Q: What is the target, and where does the nanobody sit? Both chains are numbered sequentially, not by an antibody scheme.

Target: MILSSGFNVYPREIDEVMYTHPKVLRACAVGVPDEKRGESVKLFIVLKPGATMTESEAIDYCKVRLSAYKVPKYVEFIDELPLTAIGKPDRKVLKQRELEKLKS

Starting nanobody: QVQLVESGGGLVQPGGSLRLSCAASGFTSDILIYAWFRQAPGKEREGVSWLQLEPGDPTYVDSVKDRFTISRHNANNTVYLQMNMLKPEDTAIYYCAAFRLRPSGGRFRLTDYWGQGTQVTVSS

A: It is an AMP-binding enzyme C-terminal domain-containing protein. The site combines the target's strand residues Leu25, Arg26, Val46 and Leu81 to Leu83 with loops bearing Pro22, Lys48, Pro49 and Glu80. The nanobody's CDR3 lies against the strands, while CDR2 and framework Phe37 meet the Pro49 loop. All structures and binding effects here are computed, not measured.

Q: How does round one, I33V/R109D/L110Y, fare?

A: It underperforms in silico, so the start remains the current lead. Originally, CDR1's Ile33 touches target Leu25, while CDR3's Leu110 meets target Pro49 and Arg109 grazes target Glu80. Aspartate might repel that glutamate, but the variant has no reliable placement to inspect.

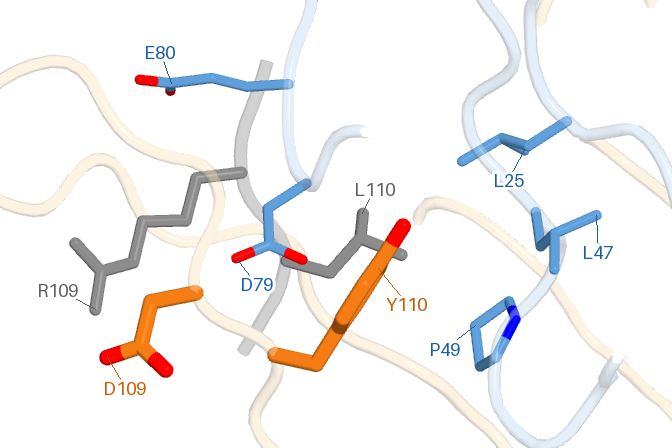
L110Y and R109D near target Leu25, Pro49 and Glu80, with old side chains gray, new ones orange and target residues blue. Only one of the repeated predictions is pictured each time, with dashes for its possible hydrogen bonds; the description keeps to bonds found in a majority of the models.

Q: What about F108Y/L110E?

A: The prediction is about level, and neither change is kept. Binder Phe108 nestles among target Leu25, Arg26, Val46, Leu81 and Leu83, whereas tyrosine only brushes Glu80. Glu110 gives up target Pro49, the nanobody shifts, and its Gly106 loses a backbone hydrogen bond to target Leu83. A new contact between binder Trp50 and target Lys23 may partly compensate.

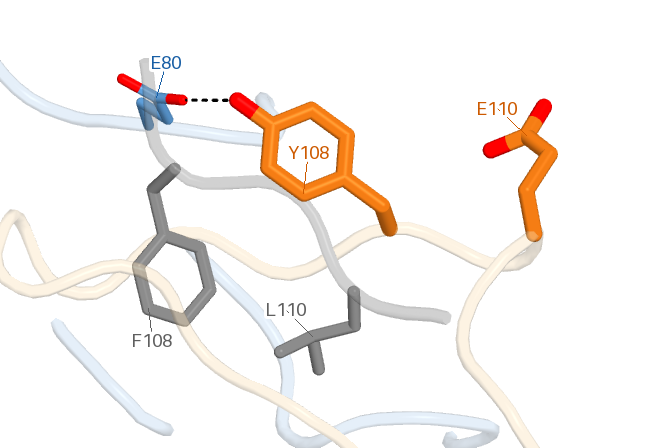
F108Y and L110E with target Glu80, the old binder overlaid on the new pose.

Q: And L32E/P103I/R107I?

A: A predicted gain makes this the current lead. In CDR1, Glu32 adds a salt bridge to target Arg26. In CDR3, Ile103 reaches target Leu83, and Ile107 rests on target Glu80 and Pro82. Removing Arg107 sacrifices a salt bridge to Glu80 but also takes a positive charge away from target Arg97. Any of these changes could contribute.

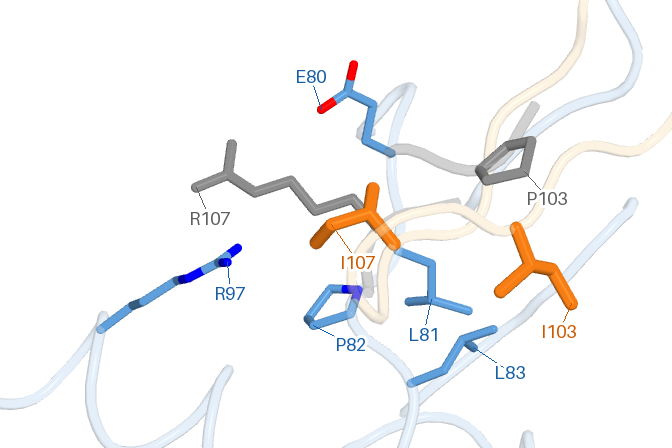
R107I and P103I beside target Glu80, Pro82, Leu83 and Arg97.

Q: What does F108W/T111Y do?

A: It brings a predicted loss and is dropped. Binder Phe108 occupies the leucine-rich patch, while Thr111 has no lasting contact. Both side chains grow, but without a trustworthy model of the complex, the cause is unclear.

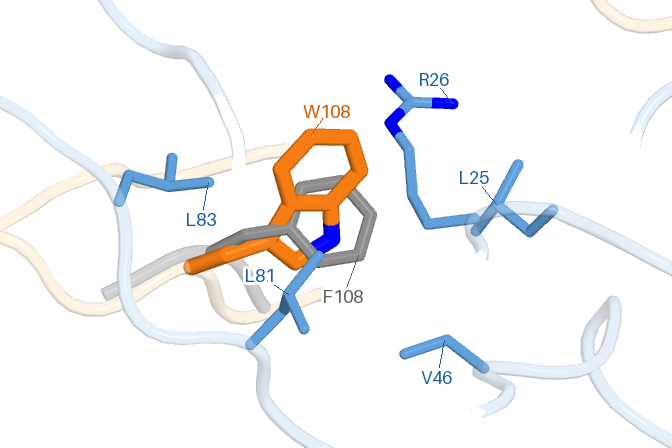
F108W with target Leu25, Arg26, Val46, Leu81 and Leu83.

Q: And I31V/F108W?

A: This pair outperforms in silico and is kept. Trp108 preserves phenylalanine's contacts and backbone hydrogen bond to target Leu81, and its larger ring recovers target Val46, lost in round three. CDR1 position 31 stays off the target. Tryptophan can evidently fit, which casts suspicion on T111Y in the previous round, though Val31 may also matter.

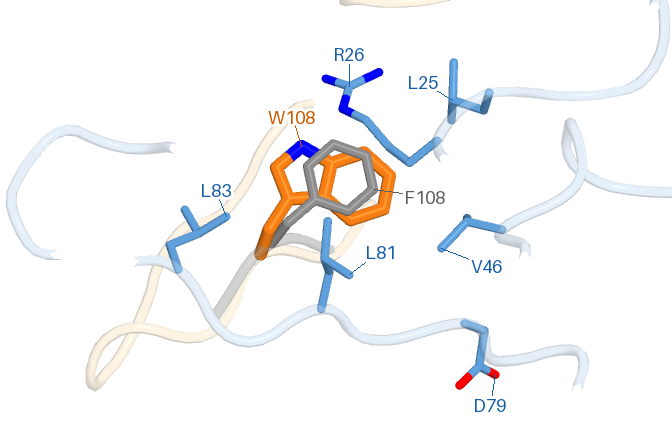
F108W among target Leu25, Arg26, Val46, Leu81 and Leu83.

Q: How does I33M/F99L compare?

A: The predicted loss is large, so the current lead stands. Binder Ile33 touches target Leu25 and Pro49, and CDR3's Phe99 also lies on that proline. The variant cannot be placed with confidence. Since both replacements are hydrophobic, shape probably matters at one or both positions.

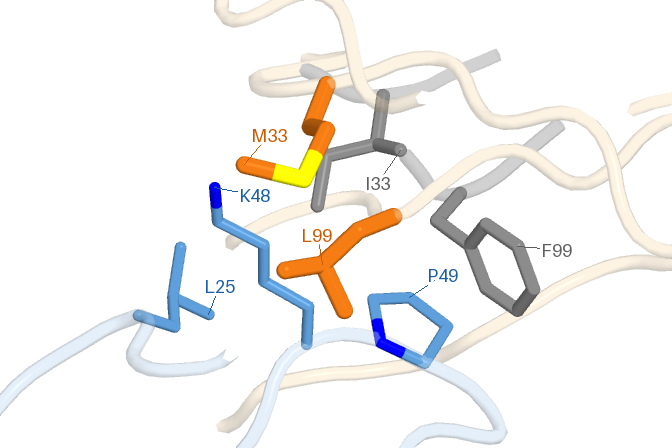
I33M and F99L near target Leu25, Lys48 and Pro49.

Q: What happens with F99Y/R109H?

A: It underperforms in silico and is set aside. Tyr99 still covers target Pro49, but His109 only skims target Asp79 and Glu80, where arginine forms a salt bridge with Glu80. The shorter, mostly neutral histidine is the likelier cause.

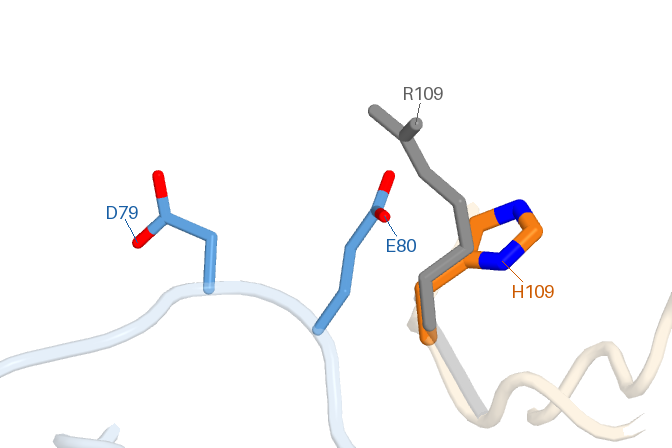
R109H beside target Asp79 and Glu80.

Q: And Q52W/W108I?

A: A large predicted loss rules it out, and no dependable pose emerges. In the current lead, CDR2's Gln52 touches target Leu25 and Trp108 spans the hydrophobic patch. Bulk at 52 might crowd the interface, or branched isoleucine might fill the patch poorly.

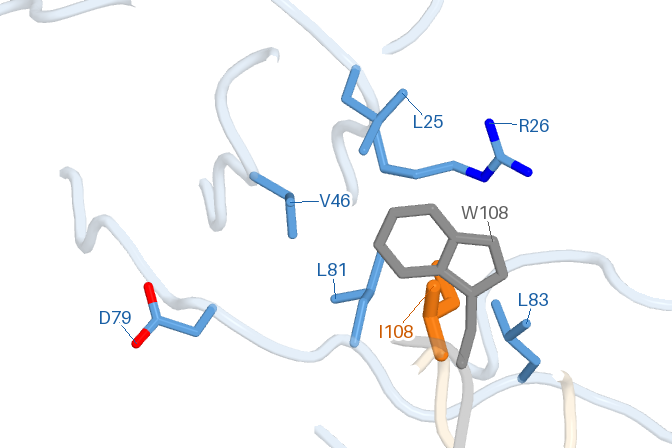
W108I with target Leu25, Arg26, Val46, Leu81 and Leu83.

Q: What about W108M/T111R?

A: It outperforms the current lead in silico and replaces it. Flexible Met108 retains target Arg26, Leu81 and Leu83 but releases Leu25 and Val46. Binder Glu32 and Leu110 pick up target Leu25, while Ile33 trades it for target Lys48. Arg111 makes no stable contact, so the credit is hard to assign.

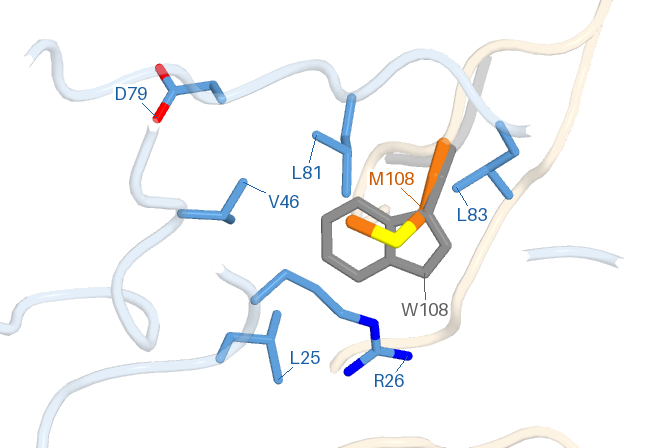
W108M amid target Leu25, Arg26, Val46, Leu81 and Leu83.

Q: How does T59A/R109H do?

A: Predicted binding is essentially unchanged, and the pair is not adopted. In CDR2, Ala59 touches target Pro22 as threonine does. His109 loses target Glu80, perhaps offset by binder Gln52 meeting target Lys48 and Ile107 meeting target Leu81.

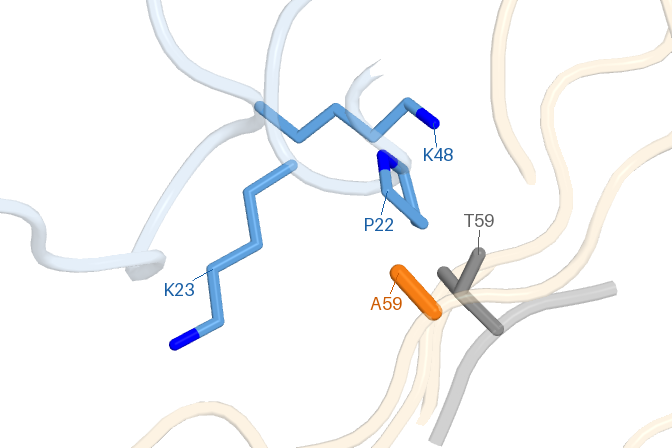
T59A near target Pro22, Lys23 and Lys48.

Q: And D30S/P58T?

A: This is a predicted gain, and both carry forward. Neither position, in CDR1 and CDR2 respectively, engages the target before or after, so contacts do not explain it.

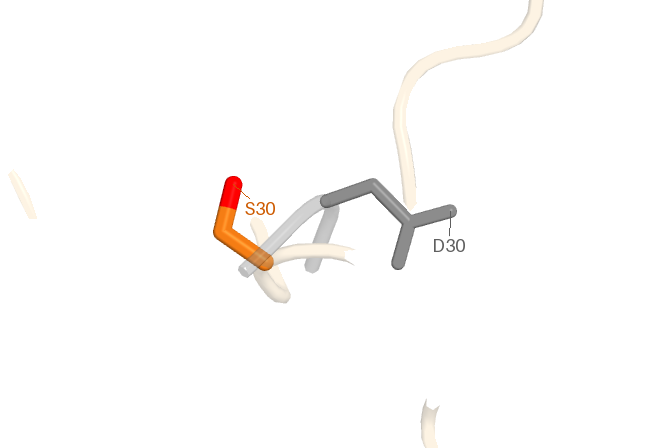
D30S, with no target residue close enough to draw.

Q: What comes of F99H/R109K/L110F?

A: It underperforms heavily in silico and is discarded. Yet His99 keeps target Pro49, Lys109 keeps the salt bridge to target Glu80, and Phe110 keeps target Leu25 and Pro49. These preserved contacts leave the loss unexplained.

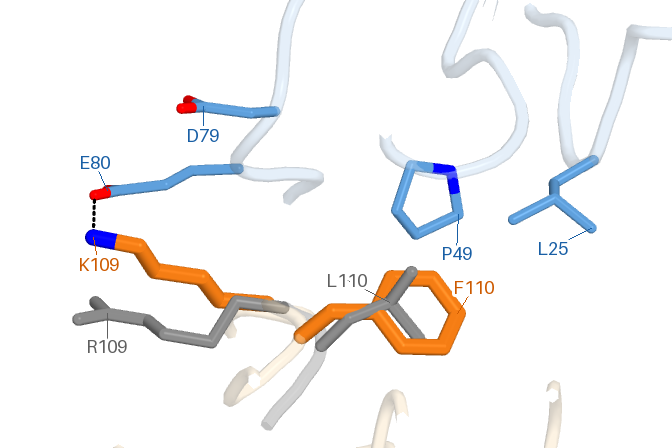
R109K and L110F near target Leu25, Pro49, Asp79 and Glu80.

Q: What about E32L/Q52E?

A: A predicted loss leaves the current lead in place. Glu52 forms salt bridges with target Arg26 and Lys48, which glutamine merely grazes. However, Leu32 cannot keep glutamate's bridge to Arg26, and binder Ile33 and Leu110 lose some packing, which may outweigh the new pairings.

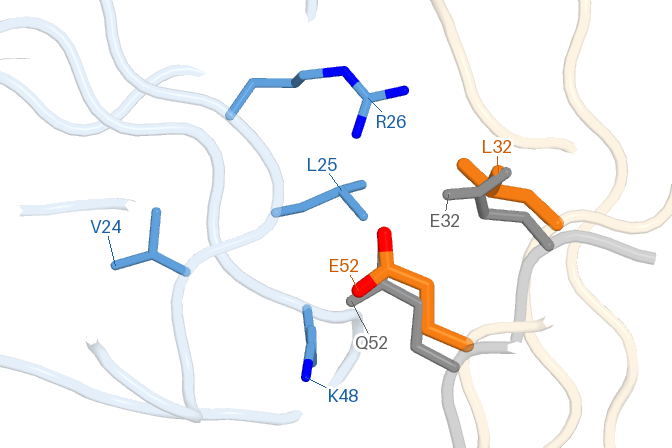
Q52E and E32L beside target Leu25, Arg26 and Lys48.

Q: And Q52E/R102I/M108W?

A: The result is a large predicted loss, and nothing is kept. Glu52 pairs with target Lys48, Trp108 regains target Leu25 and Val46, and CDR3 position 102 remains out of contact. Some packing disappears, including binder Leu110 against target Leu25, but that hardly accounts for so large a drop.

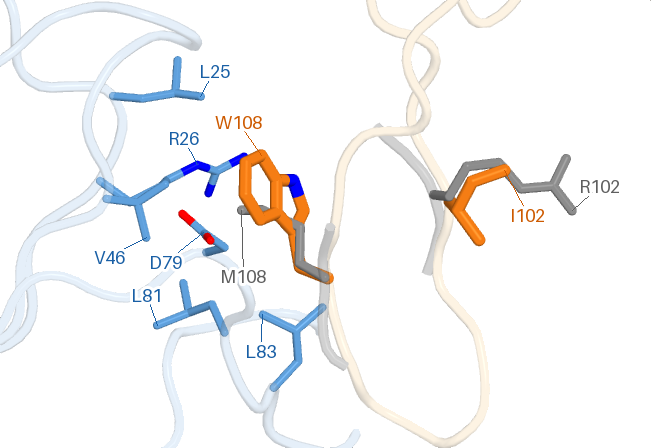
M108W and R102I with target Leu25, Arg26, Val46, Leu81 and Leu83.

Q: How does L101G/I107W fare?

A: It underperforms in silico and is dropped. Trp107 extends isoleucine's reach to target Leu81, Val93 and Arg97, but binder Trp50 loses target Gly50 and Ala51. Gly101 gives up a faint touch on target Arg26 and may loosen CDR3.

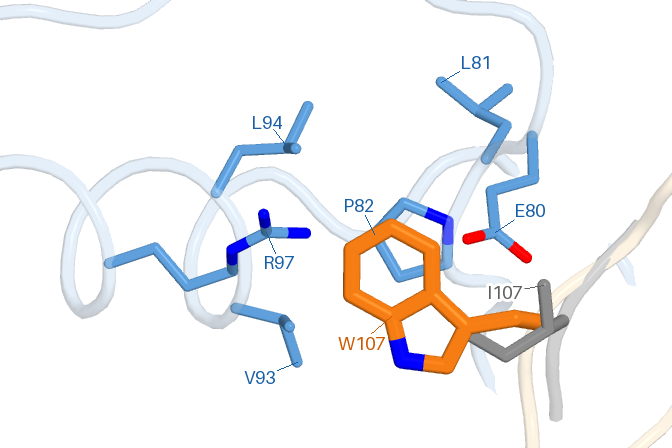
I107W beside target Glu80, Leu81, Pro82, Val93 and Arg97.

Q: And Q52E/L101P/M108W?

A: It yields a predicted gain and becomes the current lead. Glu52 again pairs with target Lys48, Trp108 regains target Leu25 and Val46, and binder Phe37 picks up target Pro49. Pro101 has no steady contact but may stiffen CDR3. Round fourteen shares two of these changes, so the difference lies in adding Pro101, keeping Arg102, or both.

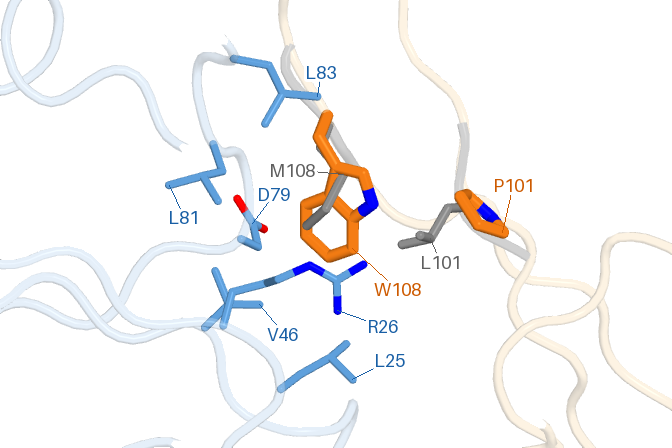
M108W and L101P with target Leu25, Arg26, Val46, Leu81 and Leu83.

Q: Which design is best overall?

A: Round sixteen's, which far outperforms the start in silico and has a confidently modelled interface. It carries D30S/I31V/L32E/Q52E/P58T/L101P/P103I/R107I/F108W/T111R.

Its sequence: QVQLVESGGGLVQPGGSLRLSCAASGFTSSVEIYAWFRQAPGKEREGVSWLELEPGDTTYVDSVKDRFTISRHNANNTVYLQMNMLKPEDTAIYYCAAFRPRISGGIWRLRDYWGQGTQVTVSS

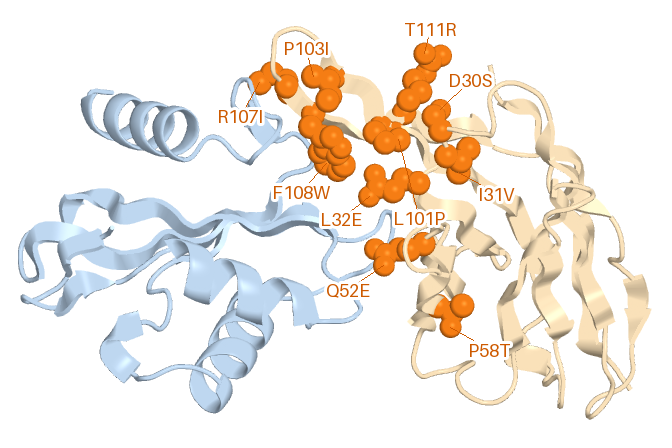
The final complex, target pale blue and binder pale orange, with side chains that differ from the start as orange spheres.

Q: What does this target want from a binder?

A: The predictions favor tryptophan or methionine at binder position 108, against the target's leucine-rich patch, with Ile103 and Ile107 alongside and backbone hydrogen bonds from positions 106 and 108. Binder Ile33, Phe37, Trp50, Phe99 and Leu110 cover target Leu25 and the Pro49 loop. Complementary charges surround this core: binder Glu32, Glu52 and Arg109 face target Arg26, Lys48 and Glu80, respectively.

They disfavor combinations that replace binder Ile33 or Phe99, remove Glu32, or introduce Asp109, Trp107 or Trp52 with Ile108. Since changes always come in groups, these preferences are inferences, and loop residues that never touch the target may decide whether a well-matched contact pays off.